The target is a DUF4160 domain-containing protein from the FCB group of bacteria. Its site spans several strands, their adjoining loops and the start of a helix, and mixes charged side chains with hydrophobic ones.

Target sequence: MPTLLILFGLRFYFYSNDHEPFHIHVESSDGIAKYGIENGEVLLIKNEGLKIKDLKLAESIIEENKEIFEKEWNRFFGKDA

The binder is an antibody Fv, which starts as: VH: QVQLVQSGAEVKKPGASVKVSCKAFGYTFTDHGMHWVRQAPGQGLEWVGWINPEYGKTNYAQKFQGRVTMTRDTSISTAYMELSRLRSDDTAVYYCARLAKYVNIFAIWGQGTMVTVSS VL: DIQMTQSPSSVSASVGDRVTIACRASESVDDDLNWYQQRPGKAPQLLIYAADTLESGVPSRFSGSGSGTDFTLTINSLQPEDFATYYCQQHDNKVYTFGGGTKLEIK

Numbering is sequential along each chain. Antibody residues are marked heavy or light, and all others belong to the target. Every structure and outcome here is a computed prediction, untested by experiment. Each variant is compared with its parent, the best design so far.

## Heavy 50 and light 30

What does heavy W50K + light D30Y do? Heavy W50 grazes E48, while light D30 lies against K53 in a salt bridge.

Predicted affinity falls, and no reliable binding pose emerges. Losing the charge pair or the tryptophan's bulk could be responsible.

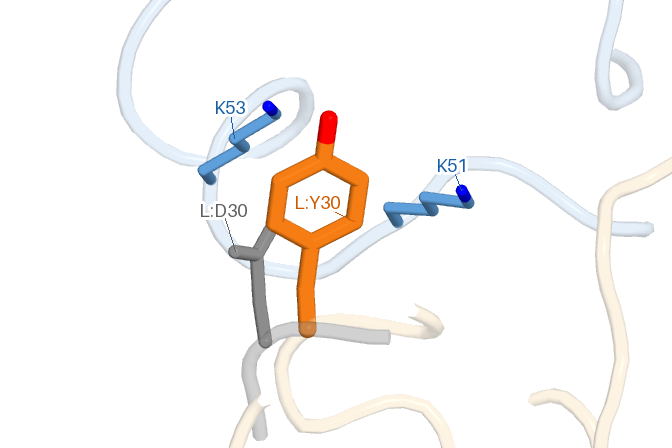
Light D30Y is overlaid on the parent's pose near K51 and K53, with the old side chain gray, the new one orange and target residues blue. The close-ups each come from a single predicted structure, whose polar contacts are dashed; a bond that most other predictions lack is treated as absent in the text.

## Heavy 104 and light 96

Heavy N104 hydrogen-bonds to N47 and the backbone of G49 and L50, and light Y96 brushes G49. How does heavy N104P + light Y96W fare?

The pair is expected to hurt, and its placement is uncertain. Proline cannot donate hydrogen bonds as asparagine does, a plausible cost, though the larger tryptophan may also interfere.

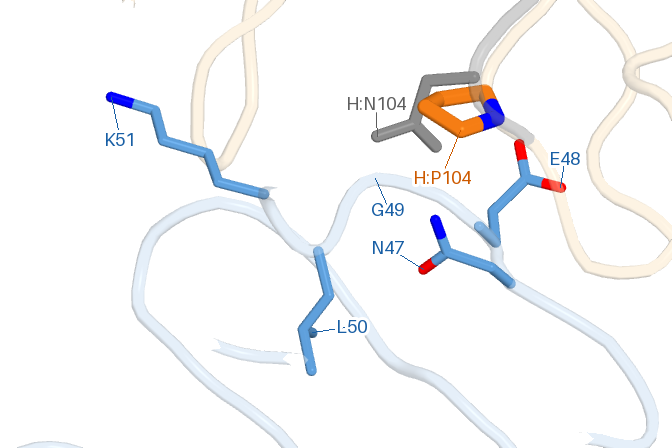
Heavy N104P is overlaid on the parent's pose beside N47, G49 and L50.

## Heavy 32 and light 93

What about heavy H32L + light N93S? The histidine has slight contact with E48, and the asparagine's backbone hydrogen-bonds to target D30.

Modelled binding weakens, with no dependable pose. Serine could in principle keep a backbone bond, so the parent's contacts do not explain the loss.

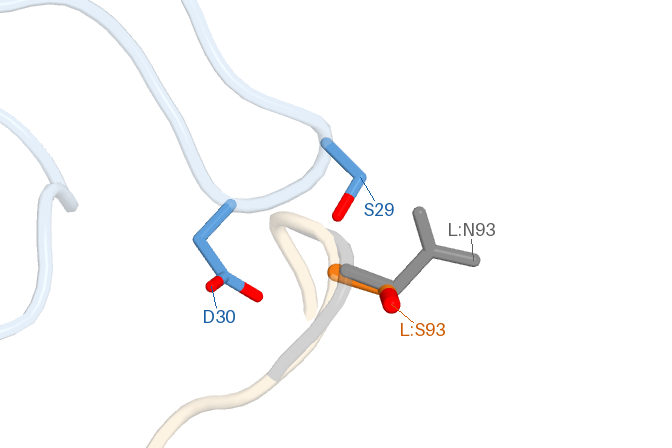
Light N93S is shown with target S29 and D30.

## Heavy 102 and light 50

Heavy Y102 rests on L44 and I45, and light A50 just reaches I52. What follows from heavy Y102S + light A50T?

Predicted affinity drops. The new contacts are unresolved, but serine probably leaves bare a hydrophobic patch that the ring covers. The threonine's share is unknown.

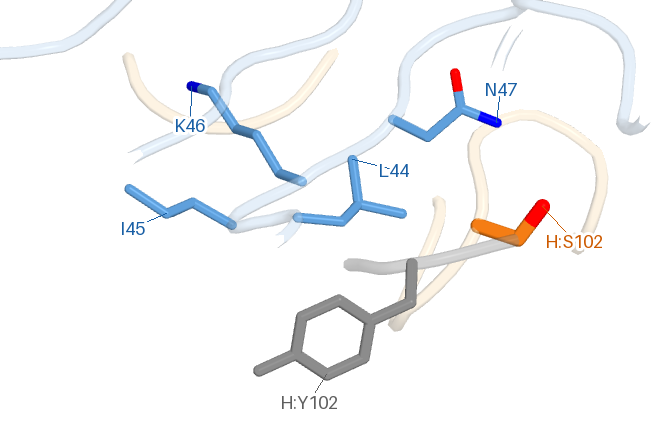
Heavy Y102S is set on the parent's pose near L44 and I45.

## Heavy 103 and 104

How does heavy V103Y + heavy N104T compare? The valine skims N47, while the asparagine bonds to N47, G49 and L50.

This variant is expected to bind less well and cannot be placed reliably. Threonine, shorter and branched, may fail to reproduce the amide's hydrogen bonds, although neither substitution is tested separately.

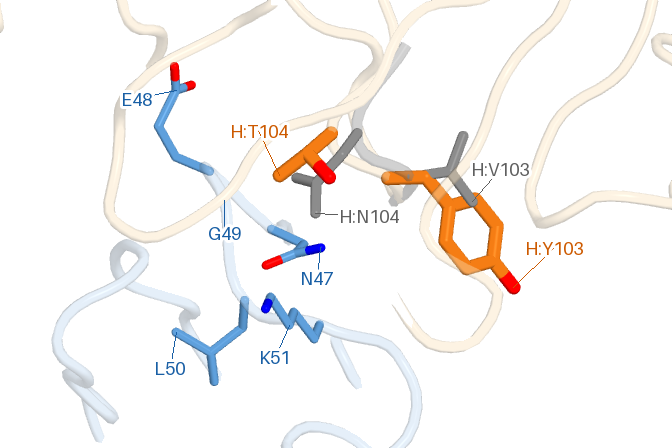
Heavy V103Y + heavy N104T is overlaid on the parent's pose along N47 to K51.

## Light 91 and 92

Light H91 hydrogen-bonds to the G49 backbone. Light D92 pairs with K51 but lies near the like charge of target D30. What does light H91R + light D92K bring?

It lowers predicted affinity and leaves the pose in doubt. Two new positive side chains near K51 would plausibly turn attraction into repulsion.

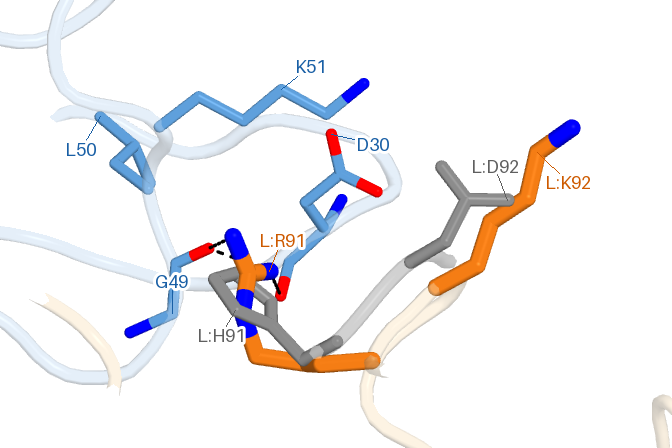
Light H91R + light D92K appears with target D30, G49 and K51.

## Heavy 104 and light 94

What is the effect of heavy N104Q + light K94H? The asparagine holds N47, G49 and L50, while the lysine forms a salt bridge with E27 and lies along target S29, D30 and G31.

Computed affinity declines, without a trustworthy pose. Glutamine keeps the amide, but its extra carbon may misalign the hydrogen bonds. The histidine could also contribute.

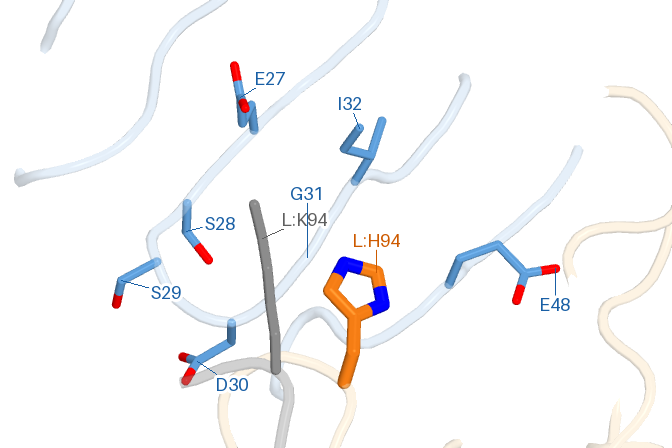
Light K94H is shown near target E27, S29, D30 and G31.

## Heavy 31 and 100

Heavy D31 bonds to K46 through its backbone, and heavy A100 lightly touches N47. Does heavy D31Q + heavy A100Q help or hurt?

It is expected to hurt, and no clear pose is found. Removing negative charge near K46 or crowding the alanine's position could account for this.

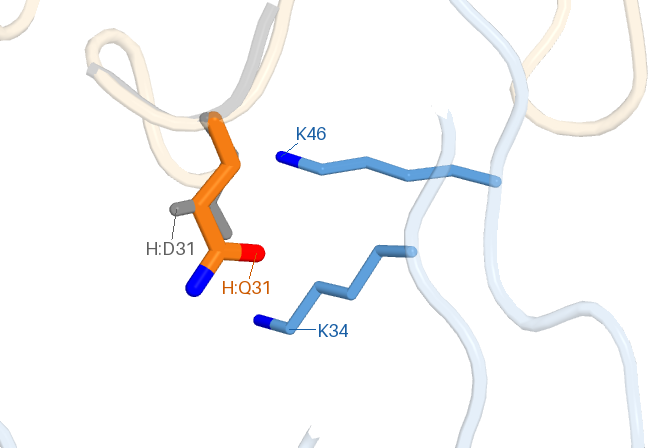
Heavy D31Q is set on the parent's pose near K34 and K46.

## Light 93

What does light N93W do alone, at a position whose backbone bonds to target D30?

Predicted affinity falls. With the geometry uncertain, one possibility is that the bulky ring fits poorly against this polar loop. Since the earlier serine variant also loses, asparagine itself may suit the local shape.

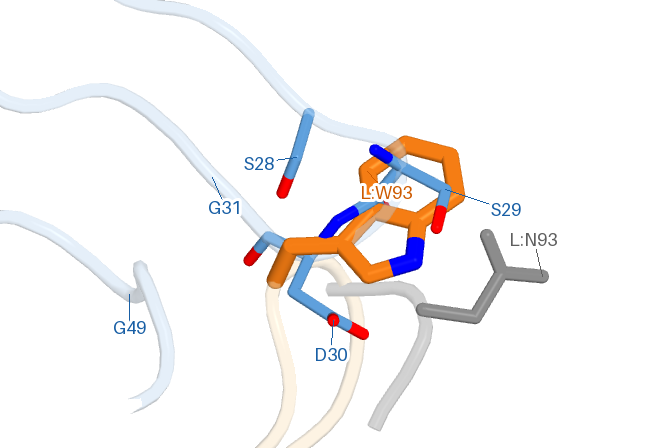
Light N93W is overlaid on the parent's pose near target S29, D30 and G49.

## Light 94

Light K94 pairs with E27 and contacts the target loop from S29 to G31. What happens with light K94G?

Predicted affinity rises, and this variant becomes the parent. Glycine gives up the salt bridge and only grazes target S29 and D30, so its contacts do not explain the gain. Removing the side chain may relieve crowding or let the antibody loop settle differently.

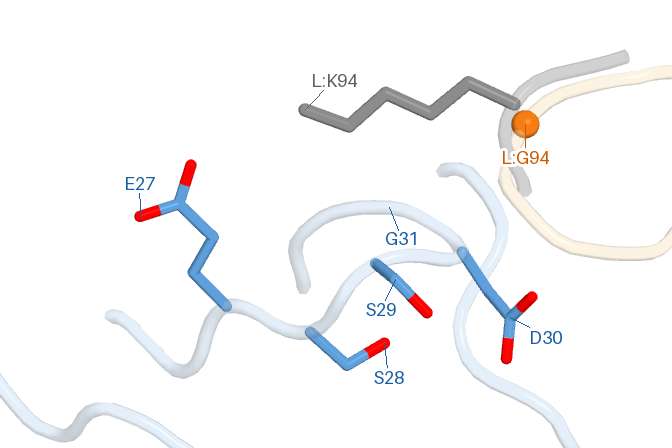
Light K94G is shown with target E27, S29 and D30.

## Heavy 103 and light 50

How does heavy V103H + light A50F perform? In this parent the valine has no stable target contact, and the alanine brushes I52.

Modelled affinity falls sharply, and the complex has no dependable arrangement. Phenylalanine may be too large for the space beside I52, or the polar histidine may be poorly accommodated.

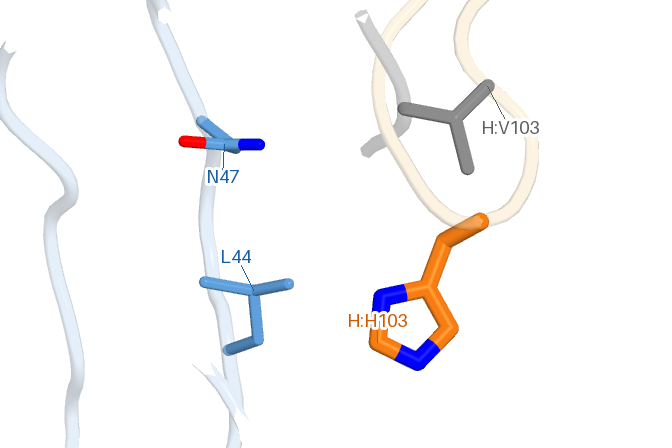
Heavy V103H is set on the parent's pose near L44 and N47.

## Heavy 52 and 103

Neither heavy N52 nor heavy V103 touches the target consistently. What comes of heavy N52S + heavy V103Y?

A large rise in predicted affinity makes this the new parent. The serine hydrogen-bonds to E48, and the tyrosine rests against I52. Heavy E54 gains salt bridges with K34 and K46, and heavy T30 takes over from heavy D31 in bonding to K46. Hydrogen bonds from heavy H35 to E48 and heavy Y55 to Y15 disappear.

The new packing and charge pairs probably outweigh those losses, though neither substitution can claim the gain alone. The earlier loss with heavy V103Y may therefore reflect its partner, heavy N104T, or the different parent.

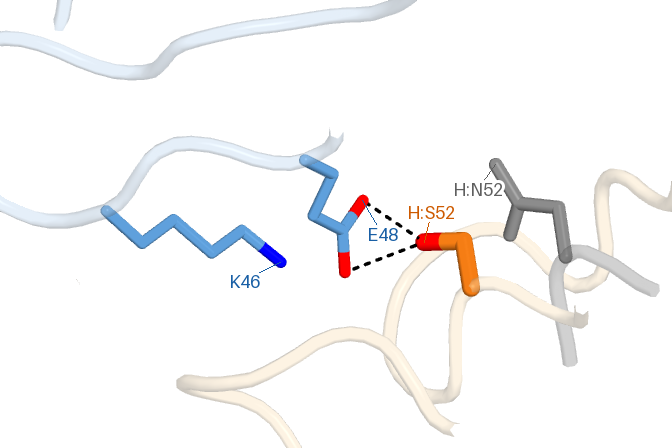
Heavy N52S appears beside K46 and E48.

## Heavy 32

What changes with heavy H32Y, where histidine makes only glancing contact with E48?

The substitution is expected to hurt. Tyrosine also merely grazes E48. Heavy K101 gains contacts with L44, but heavy L99 loses its packing against E48 and heavy Y102 its backbone bond to N47. The larger ring may disturb the neighbouring heavy CDR3 loop.

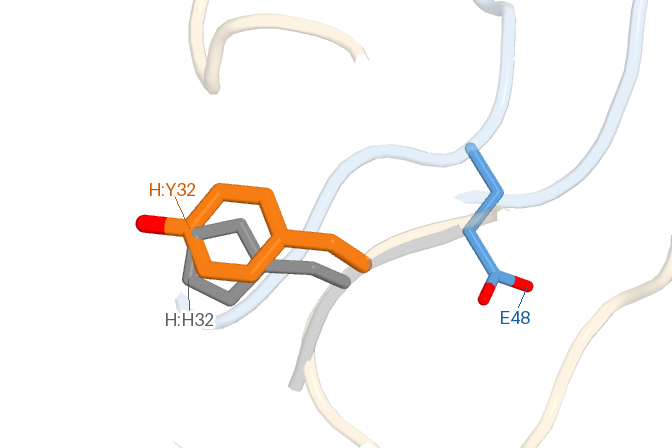
Heavy H32Y is shown with E48.

## Heavy 100 and 101

Heavy A100 skims N47, while heavy K101 lies against I45 and bonds backbone to backbone with N47. Where does heavy A100G + heavy K101M lead?

Predicted affinity is essentially unchanged, so the parent stays. Glycine still skims N47, and methionine covers L44 and I45 while its backbone bonds to N47. Heavy Y102 loses its own bond to N47, perhaps cancelling the added packing.

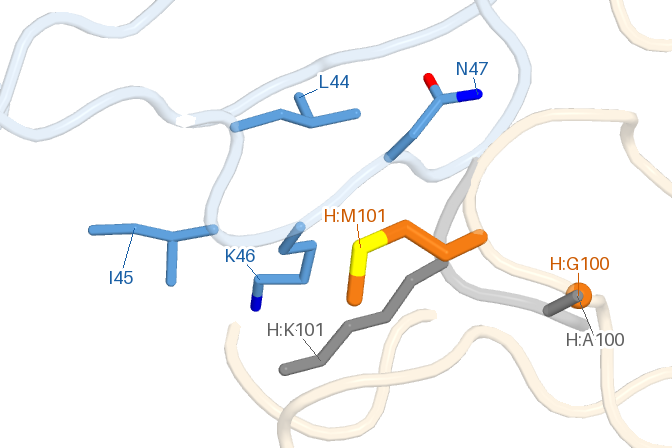
Heavy A100G + heavy K101M appears beside L44, I45 and N47.

## Heavy 101 and light 32

And heavy K101Q + light D32E? The lysine contacts I45 and N47, while the aspartate scarcely reaches K51 and I52.

The pair is expected to help and is carried forward. Glutamine keeps the N47 backbone bond and hydrogen-bonds to the I45 backbone. Glutamate lies against K51 and I52 and bonds to the I52 backbone, although heavy K57 loses a salt bridge with E27. Better reach to the target's backbone may explain the joint gain.

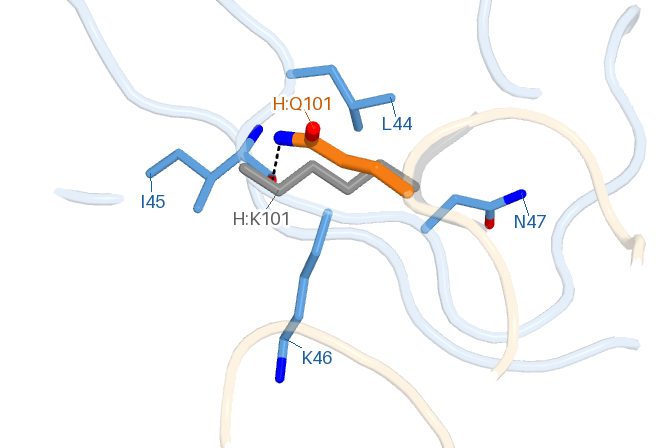
Heavy K101Q is shown along L44, I45, K46 and N47.

## Heavy 53 and 99

Heavy P53 brushes E48, and heavy L99 sits against it. What results from heavy P53K + heavy L99I?

Predicted affinity drops steeply. The lysine presses against the like-charged K46, and isoleucine leaves E48 to graze N47. Heavy Y55 also loses its hold on H25. Charge repulsion, a loop loosened without proline and poorer packing are all plausible causes.

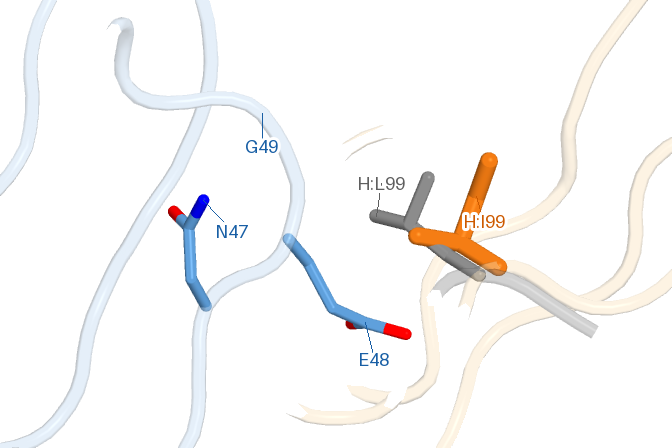
Heavy L99I appears with N47, E48 and G49.

## Heavy 58 and light 92

What does heavy T58I + light D92K do? The threonine has no lasting target contact, while the aspartate pairs with K51 near target D30.

Binding is predicted to be much weaker. Isoleucine makes no steady contact, and lysine only brushes target D30, with the K51 salt bridge gone. Heavy Q101 loses its bond to I45 and heavy Y102 its bond to N47, though heavy K57 regains E27. Charge reversal is the likelier cause, as both variants containing it lose, but it is never tested alone.

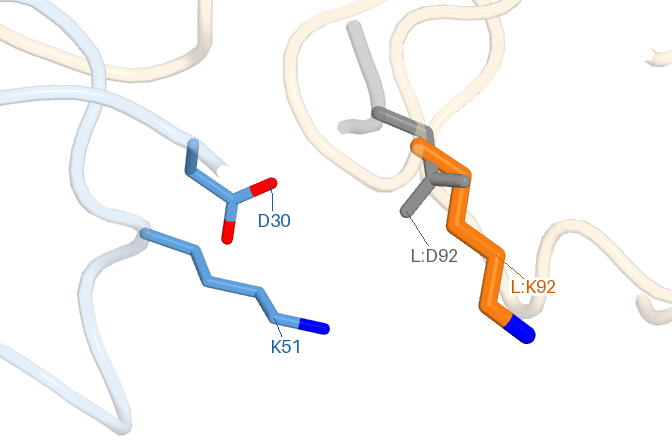
Light D92K is shown with target D30 and K51.

## What the target wants

The best design overall carries heavy N52S + heavy K101Q + heavy V103Y + light D32E + light K94G. It has a confidently modelled interface and much higher predicted affinity than the start.

Its sequence is: VH: QVQLVQSGAEVKKPGASVKVSCKAFGYTFTDHGMHWVRQAPGQGLEWVGWISPEYGKTNYAQKFQGRVTMTRDTSISTAYMELSRLRSDDTAVYYCARLAQYYNIFAIWGQGTMVTVSS VL: DIQMTQSPSSVSASVGDRVTIACRASESVDDELNWYQQRPGKAPQLLIYAADTLESGVPSRFSGSGSGTDFTLTINSLQPEDFATYYCQQHDNGVYTFGGGTKLEIK

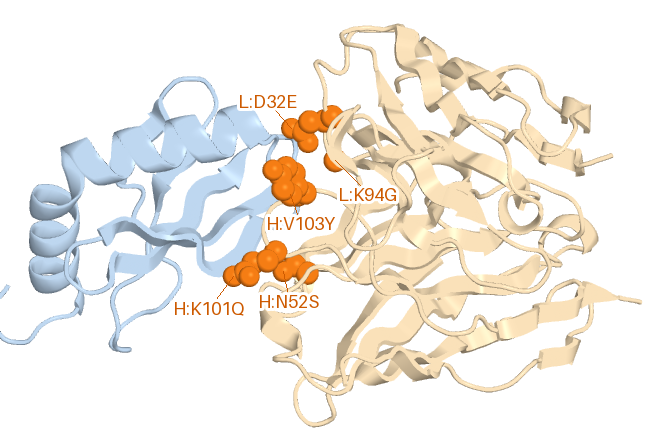
The final complex shows the target in pale blue and the antibody in pale orange, with side chains that differ from the start as orange spheres.

The predictions favor a binder that hydrogen-bonds along the target from I45 to I52, often to its backbone. Asparagine at heavy 104 is central, joined by glutamine at heavy 101, serine at heavy 52 and glutamate at light 32. Tyrosines at heavy 102 and 103 cover the hydrophobic L44, I52 and L55, while heavy W50 and heavy L99 flank E48 and heavy Y55 lies on Y15, H25 and I32.

Around this core, they favor acidic side chains facing lysines: heavy E54 at K34 and K46, light D30 at K53 and light D92 at K51. Beside target S29 and D30, they prefer asparagine at light 93 and glycine at light 94, even at the cost of a salt bridge.

Single substitutions argue against tryptophan at light 93 and tyrosine at heavy 32. With less certainty, because the substitutions come in pairs, the predictions also discourage replacing heavy N104, shrinking heavy Y102, enlarging light A50, and placing positive charge at heavy 53 or light 92.